Antibody replacements against myotubularin related protein 7

The starting design is an antibody Fv whose loops rest on the strands and turns of a segment of myotubularin related protein 7.

Target: MEHIRTPKVENVRLVDRVSPKKAALGTLYLTATHVIFVENSPDTRKETWILHSQISTIEKQATTATGCPLLIRCKNFQIIQLIIPQERDCHDVYISLIRLARPGS

Starting design: VH: EVQLQQSGAELVRPGASVKLSCTASGFTDTIHFIHWVKQRPEQGLEWIGRIDAESGSTEYDPSFQGKATITADTSSNTAYLELSSLTSEDTAVYYCTRPSLEGLILRMYWGQGTSVTVSS VL: DIQMTQSPASLSASVGETVTITCRASGNILRIVAWYQQKQGKSPQLLVYNAKSLADGVPSRFSGSGSGTQYSLKINSLQPEDFGSYYCQHYRLSSPWTFGGGTKLEVK

Structure prediction before any mutation:
């Protein structure tokens, strides 16, 4: 991927849509087939995996004091919101996901 | 070439402890998870646990809690599996294995295995 | 926790036959499935990752398929070197791994 420097982005928050104050801090990984979020918790390392083929829309929102929001909507109506601390990383992830989730590329 | 090189075979007595090593070389990705897997003779594969070698964070299967201790030394790219209070049930081949992300391709690489024999 | 149920536990076949090995997951695993071949005395060798993708150097007679909870490894036109044990795996980066119970593929 010409537009991504690393398949790994640290200090990403995964926002729980039902309970936003329970956002998990973790690391984002990108593969050719999945978006992967690994929680940083030492006792319960939970992982969220999203198939690129199951993504319907990806929306990059305006950067705030808490970071750059990236909204991923899935075909099964699941909604995943990531807060990426650096605008550059958010942009790189967004461009990469647009290419990977859009088969017409 | 990517490689996971494991330490040599061990013959140990019941009640003793053993510490196995797994040295990674040739990996250029940023994934630092090392997993350990047990295979008893003529049996399947059992996940023991894993370490994030960067942070030192570990997780174990409940059946190995108290039996296994996984550590890492980042300066030598080596992970360790220590097994305590050995019994005949610990006689097995022990593998280290590591996810690797090259470009966007995620694969698992395996060491050659270390045979541990616990004999009375 | 996800459990992987692999079948059959053993299978006899002749060179040239086509065989299929299956794994059922206790929940949806989103194609996060690997298949391994293990020869006696050797470490497991990756055949398939992401349910369908062949690892480098794996002959095209191997194929993976499936989605949701049901996954299969198919070996077309068995060769003498294909006999051995096969395992499916639900894998993660840091979270627990689970393996199927294995399939021993023997020459008839």
């Amino acid at each position: 991927m010409e537009h991504i420097r690393t398949p790994k982005v640290e200090n990403v928050r995964l926002v729980d849509r039902v309970s936003p104050k329970k956002a998990a801090l973790g690391t984002l990984y990108l593969t050719a087939t999945h978006v992967i979020f690994v929680e940083n918790s030492p006792d319960t390392r939970k992982e969220t995996w999203i198939l690129h083929s199951q993504i319907s829309t990806i929306e990059k929102q305006a950067t705030t004091a808490t970071g750059c929001p990236l909204l991923i909507r899935c075909k099964n109506f699941q909604i995943i919101q990531l807060i990426i601390p650096q605008e550059r990383d958010c942009h790189d992830v967004y461009i990469s996901l647009i290419r990977l989730a859009r088969p017409g590329s | 070439e990517v490689q996971l090189q494991q330490s040599g075979a061990e013959l140990v007595r019941p009640g003793a402890s053993v510490k196995l090593s797994c040295t990674a070389s040739g990996f250029t990705d940023t994934i630092h998870f090392i997993h350990w897997v047990k295979q008893r003779p003529e049996q399947g594969l059992e996940w023991i646990g894993r370490i994030d070698a960067e942070s030192g964070s570990t997780e174990y299967d409940p059946s190995f809690q108290g039996k296994a201790t996984i550590t890492a030394d980042t300066s030598s790219n080596t992970a360790y599996l220590e097994l305590s209070s050995l019994t005949s049930e610990d006689t097995a081949v022990y593998y280290c294995t590591r996810p690797s992300l090259e470009g966007l391709i995620l694969r698992m690489y395996w060491g050659q295995g270390t045979s541990v024999t616990v004999s009375s | 926790d996800i459990q992987m149920t692999q079948s059959p536990a053993s299978l006899s076949a002749s060179v040239g036959e086509t065989v299929t090995i299956t794994c059922r997951a206790s929940g949806n695993i989103l194609r996060i499935v690997a298949w391994y071949q293990q020869k006696q005395g050797k470490s497991p060798q990756l055949l398939v990752y992401n349910a369908k993708s062949l690892a480098d150097g794996v002959p095209s007679r191997f194929s993976g398929s499936g989605s949701g909870t049901q996954y299969s490894l198919k070996i077309n036109s068995l060769q003498p070197e294909d006999f051995g044990s096969y395992y499916c795996q639900h894998y993660r980066l840091s979270s627990p791994w689970t393996f199927g119970g294995g399939t021993k593929l023997e020459v008839k």

H: and L: mark the binder's heavy and light chains, each numbered sequentially; unprefixed residues are the target's. H:L104 makes a backbone hydrogen bond with A32, H:I31 touches Y29, and heavy-chain acids pair with K8 and R45. H:L106, L:L30 and L:I32 surround W49, while L:R92 through L:S95 hold E47.

All structures and outcomes here come from computation, not from an assay. Each mutant is compared with the baseline, the best design so far.

1. Which is predicted to bind more tightly, H:I31L/H:L104W or the baseline? The baseline. H:L31 still touches Y29. H:W104 keeps the backbone bond to A32 and stays on T31, but trades packing on M1, A32 and L100 for I4, T6 and P7. H:L106 leaves W49, so the bulky ring may displace its loop.

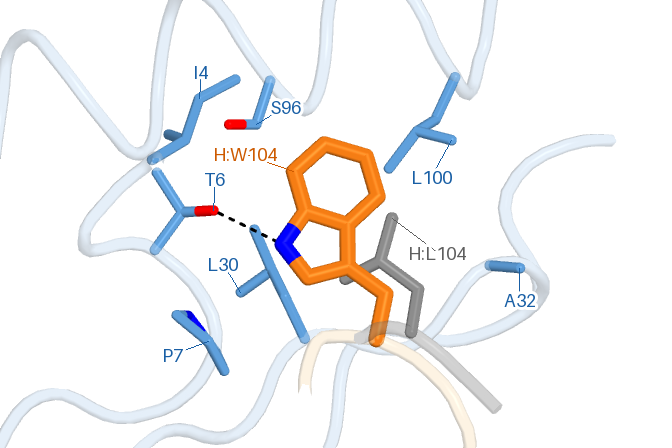
H:L104W near I4, T6, P7 and A32, with the old side chain gray, the new one orange and target residues blue. Dashes in these pictures mark polar contacts in a single prediction; a bond that most other predictions lack is treated as absent in the text.

2. Is H:L101F/L:I32M a predicted upgrade? No, a large downgrade. H:L101 lay against T31, and L:I32 against H34 and W49. The mutant cannot be placed reliably, so contacts cannot tell us which replacement is responsible.

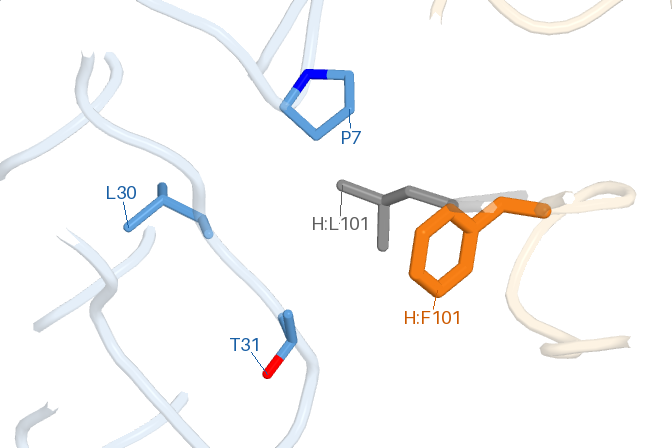
H:L101F laid onto the baseline pose, near P7, L30 and T31.

3. Is modelled binding worse or better with H:T30S/H:S57T? Neither; it is about unchanged. H:S30 retains the backbone bond to K8 and also rests against it. H:T57 gives up only a glancing contact with P42 and R45. Both replacements conserve a small hydroxyl side chain.

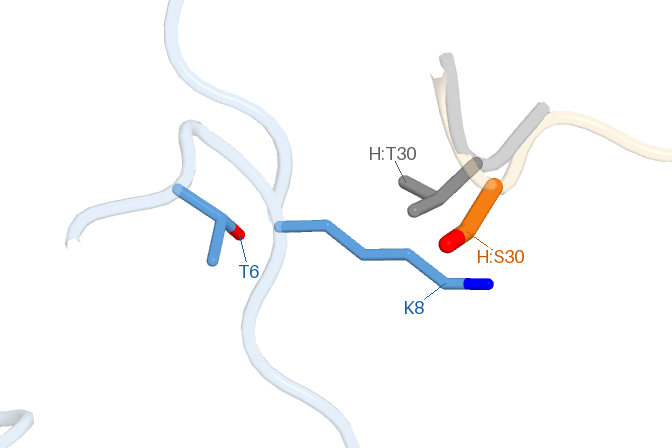
H:T30S beside T6 and K8.

4. Compare H:T30D/L:L93M with the baseline: which is expected to bind more tightly? The mutant, which becomes the baseline. H:D30 adds a salt bridge to its backbone bond with K8, though it sits near the like-charged E10. L:M93 loses I36 but keeps Y29, V38 and its backbone bond to E47. Either the charge pair or methionine's flexibility could help.

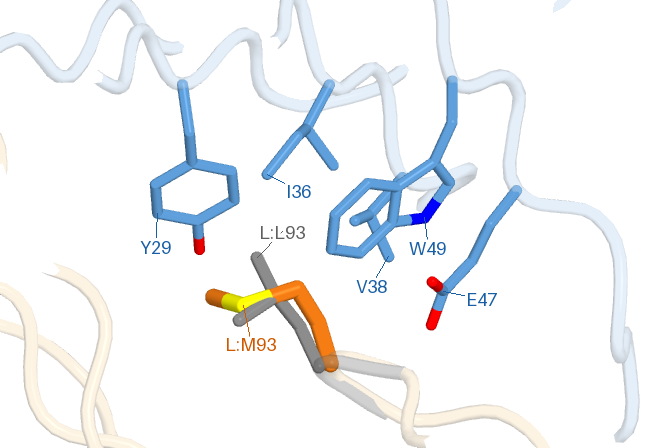
L:L93M among Y29, I36, V38, E47 and W49.

5. Does H:E59D/L:L30F compute as an upgrade? No, more of a sidegrade. The shorter H:D59 preserves the R45 salt bridge, and its packing moves from R45 to P42. L:F30 only brushes H34, whereas leucine bonded to it through the backbone and covered W49 and L51. A new H:E54 salt bridge to K8 may help offset that loss.

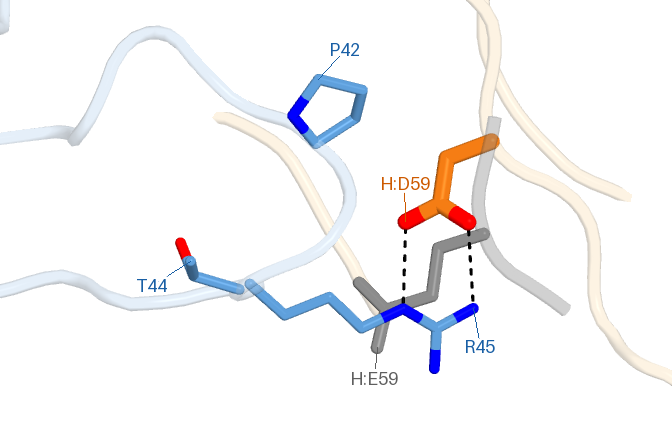
H:E59D near P42, T44 and R45.

6. Is predicted binding worse or better with H:L101F/H:L104F? Worse. H:F101 moves from T6 to Y29 and T31. H:F104 keeps its A32 backbone bond but exchanges packing on T31, A32 and L100 for I4. L:R92 also loses its salt bridge and hydrogen bond to E47. Two rings may crowd this loop.

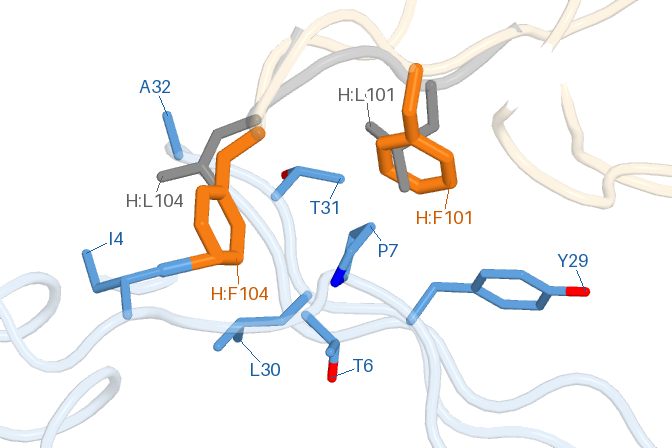
H:L101F and H:L104F near I4, Y29, T31 and A32.

7. Which should bind more tightly in the model, H:L101I/H:M108P or the baseline? The mutant, and both replacements carry forward. H:I101 leaves T6 for P7, Y29 and T31, while H:L106 gains H34 and I36. Position H:108 has no lasting target contact before or after. Branched isoleucine may fit the sheet better, and proline may stiffen the loop, but their effects are not separated.

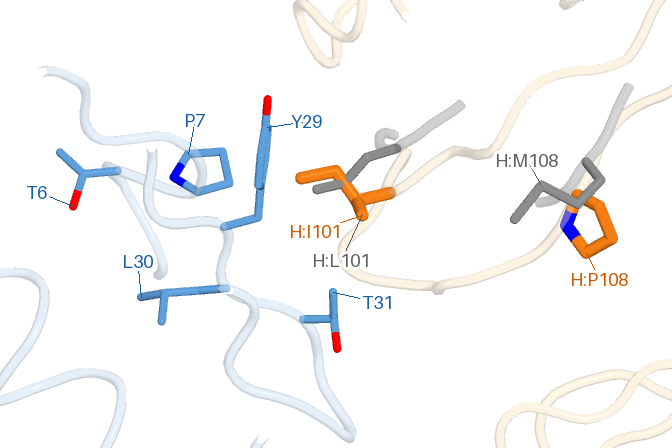
H:L101I and H:M108P, with P7, Y29 and T31.

8. Is H:F33L/L:S94D an upgrade in the prediction? No, a steep downgrade. L:D94 loses serine's side-chain bond to E47 but gains V38 packing and an R45 salt bridge. H:L33 loses a faint contact with Y29 and V38, and H:I101 slips off Y29. An acid beside E47 may be costly, or H:F33 may support the neighboring loop.

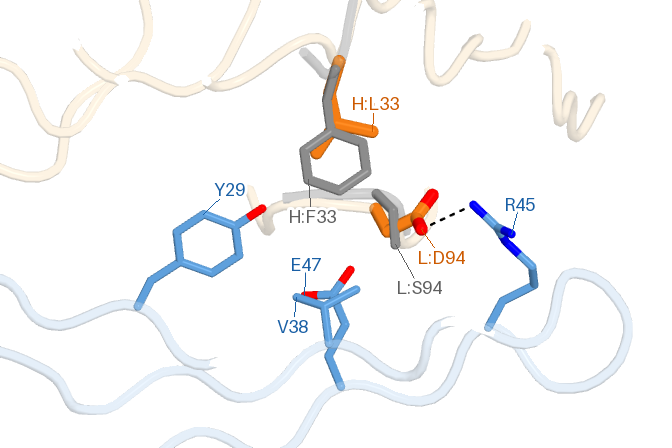
H:F33L and L:S94D near Y29, V38, R45 and E47.

9. Does computed binding get worse or better with H:D30E/L:N50L? Neither. H:E30 keeps only the backbone bond to K8, shedding its packing, its salt bridge and the close approach to E10. L:L50 grazes T33 and H34, as asparagine did. Lost attraction and relieved repulsion may cancel, so the salt bridge looks dispensable.

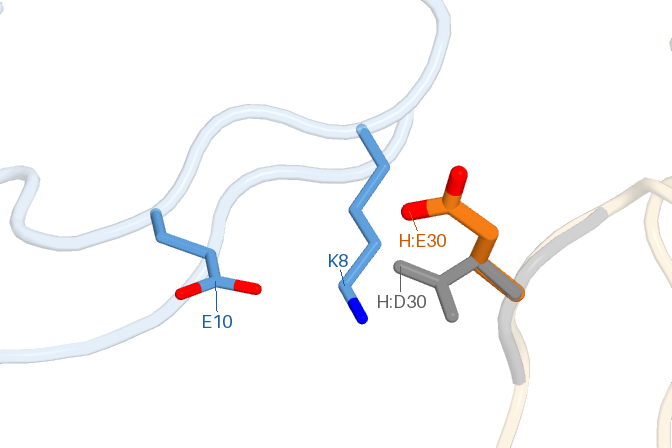
H:D30E beside K8 and E10.

10. Between H:F33L/L:L30F and the baseline, which has the tighter predicted binding? The baseline. L:F30 preserves leucine's contacts with H34 and W49. H:L33 again loses touch with the target, H:I101 leaves P7 and Y29, and H:L104 leaves T31. Both mutants carrying H:F33L fare poorly and lose that Y29 contact, suggesting a supporting role for the ring.

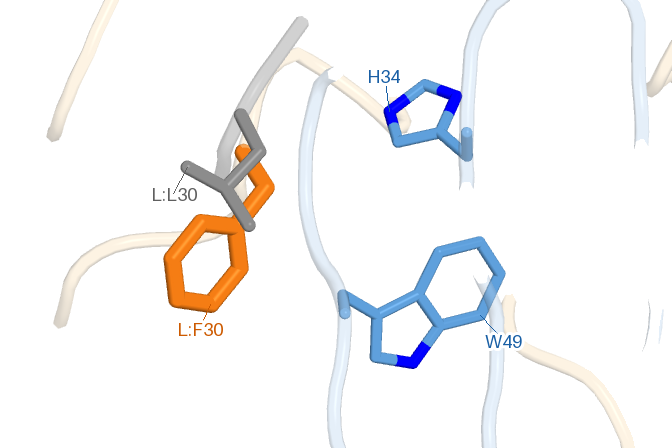
L:L30F beside H34 and W49.

11. Is H:E59D/L:S94K a modelled upgrade? Yes, and it becomes the baseline. L:K94 gives up the side-chain bond to E47 but keeps the backbone one, lies along V38 and R45, and hydrogen-bonds to the backbones of E39, S41 and T44. Its amine plausibly suits this loop's carbonyl oxygens. H:D59 packs and forms a salt bridge with R45, which glutamate no longer steadily touched, so both may contribute.

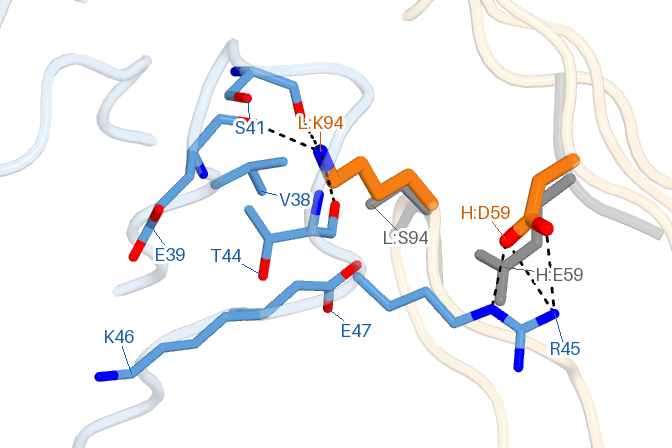
L:S94K and H:E59D with V38, E39, S41, T44, R45 and E47.

12. Is binding expected to be worse or better with H:L106H/L:S95Y? Far worse. H:L106 covered T31, H34 and W49, while L:S95 bonded to E47 and the R45 backbone. No dependable pose emerges. A polar ring on a nonpolar patch, or a bulky one in serine's place, could be responsible.

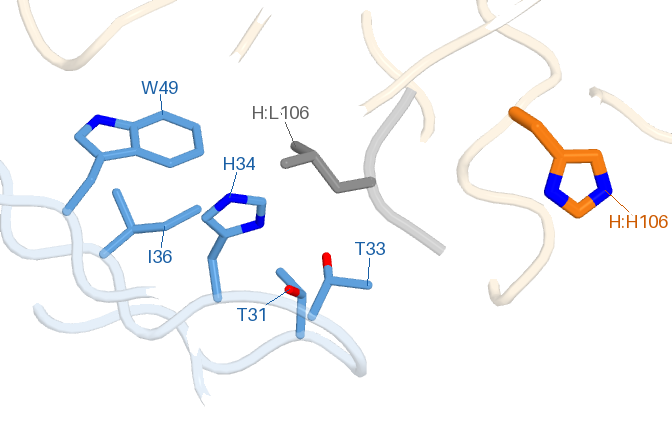
H:L106H laid onto the baseline pose, near T31, H34 and W49.

13. Set H:L106G/L:I32V against the baseline: which is predicted to hold the target more tightly? The baseline, by far. Both original side chains pressed on H34 and W49. The mutant adopts a different pose, with H:G106 skimming K21 and L:V32 on T64. Trimming both probably removes a hydrophobic anchor.

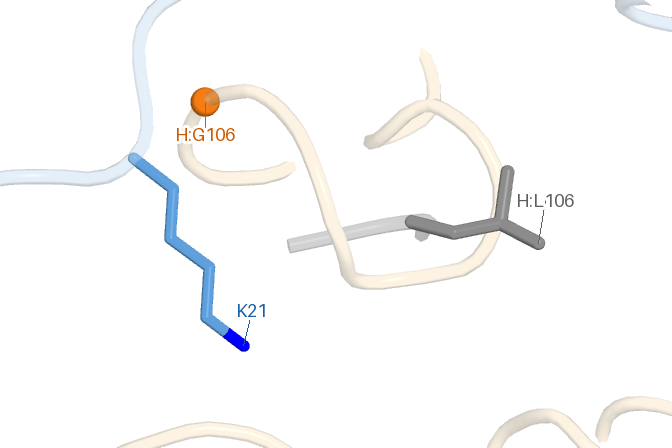
H:L106G near K21, with the baseline binder laid onto the new pose.

14. Is H:L104G/L:P96I predicted to be an upgrade? No, the two look equivalent. H:G104 loses packing on I4 and T31 yet retains the A32 backbone bond. L:I96 touches R45 more lightly than proline did, and L:S95 loses hydrogen bonds to R45 and E47. At H:104, the backbone seems to matter more than the side chain.

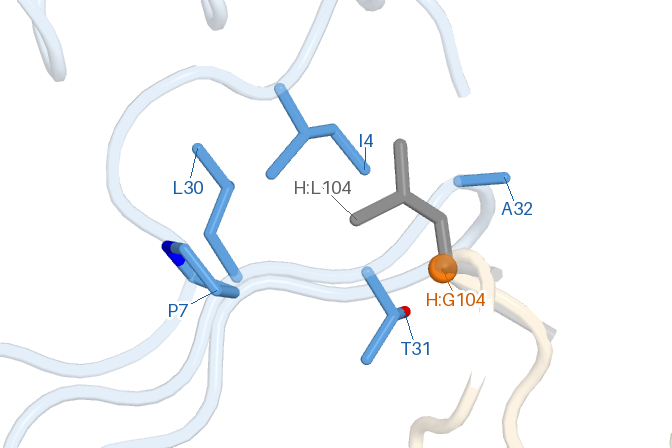
H:L104G near I4, T31 and A32.

15. Is modelled binding worse or better with L:L30W/L:R92Y? Much worse. L:W30 abandons H34, W49 and L51 for T31. L:Y92 ends up on T33, losing arginine's packing on W49 and its salt bridge and hydrogen bond with E47. Added bulk and lost charge may together dislodge the light chain.

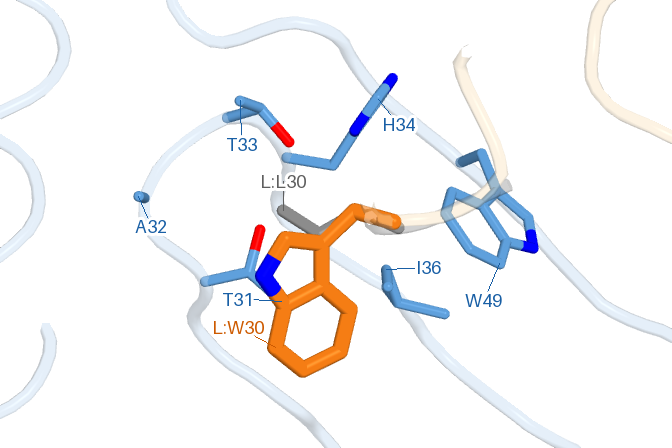
L:L30W near T31, T33, H34 and W49, with the baseline binder laid onto the new pose.

16. Which is computed to bind more tightly, H:I101F/L:L30N or the baseline? The baseline. H:F101 keeps T31 but loses Y29. L:N30 retains H34 and L51, yet swaps packing on W49 for a hydrogen bond to its backbone. L:R92 also leaves W49. The polar bond may not repay the lost nonpolar contact.

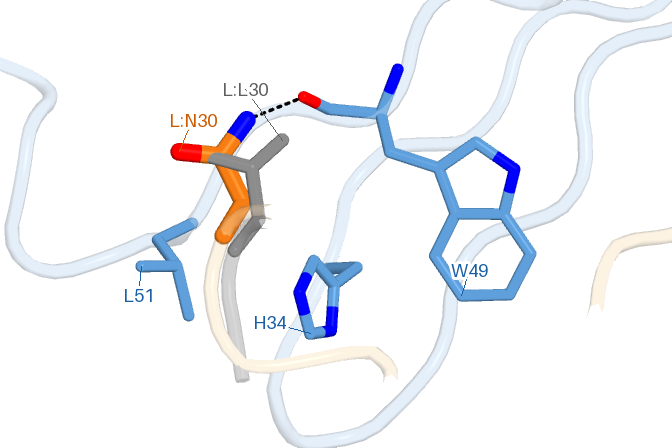
L:L30N beside H34, W49 and L51.

17. Is H:I101Q/L:K94S an expected upgrade? No, a downgrade. H:Q101 exchanges packing on Y29 and T31 for a hydrogen bond to the backbone of the target's L30. L:S94 regains its side-chain bond to E47 but forfeits lysine's reach across V38 to R45. Either loss could explain the result.

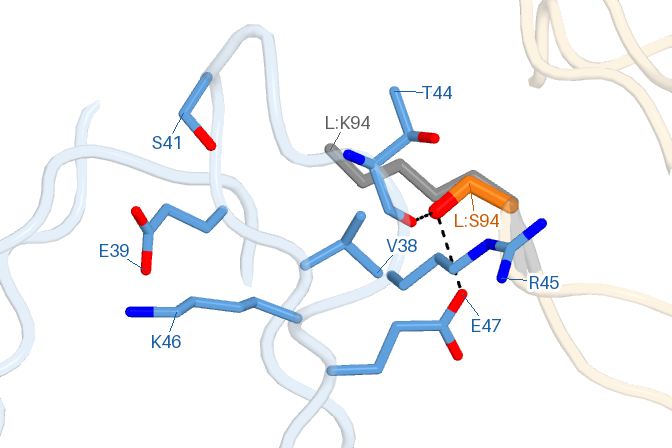
L:K94S near E39, S41, T44, R45 and E47.

The best design is mutant 11, which carries H:T30D/H:E59D/H:L101I/H:M108P/L:L93M/L:S94K and is predicted, with a confident interface, to bind far better than the start.

Final design: VH: EVQLQQSGAELVRPGASVKLSCTASGFTDDIHFIHWVKQRPEQGLEWIGRIDAESGSTDYDPSFQGKATITADTSSNTAYLELSSLTSEDTAVYYCTRPSIEGLILRPYWGQGTSVTVSS VL: DIQMTQSPASLSASVGETVTITCRASGNILRIVAWYQQKQGKSPQLLVYNAKSLADGVPSRFSGSGSGTQYSLKINSLQPEDFGSYYCQHYRMKSPWTFGGGTKLEVK

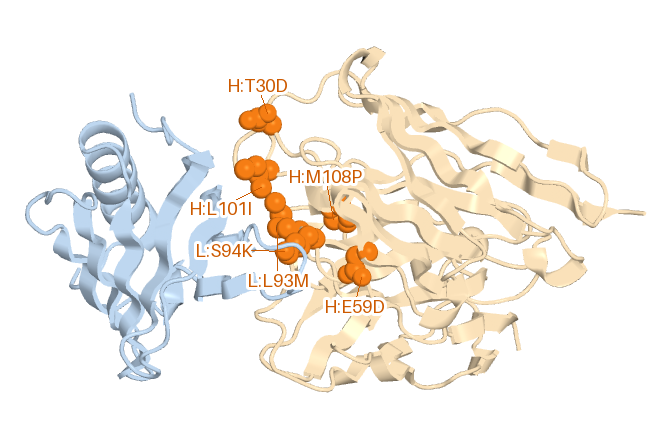
The final complex, target pale blue and binder pale orange, with side chains changed from the start as orange spheres.

The predictions favor medium-sized aliphatic side chains on this target's sheet: H:L106, L:I32 and L:L30 around H34 and W49, H:I101 on Y29 and T31, and L:M93 on Y29 and V38. Along the polar edge they favor L:R92 and a small L:S95 at E47, L:K94 reaching the backbone from E39 to T44, and H:D59 at R45. H:30 and H:104 keep backbone bonds to K8 and A32 and tolerate some side-chain variety.

Because replacements come in pairs, individual effects remain inferences. The predictions argue against large rings at H:101 and H:104, an acid at L:94, and removing H:F33 or L:R92. Above all, they disfavor shrinking the side chains around W49 or making them polar.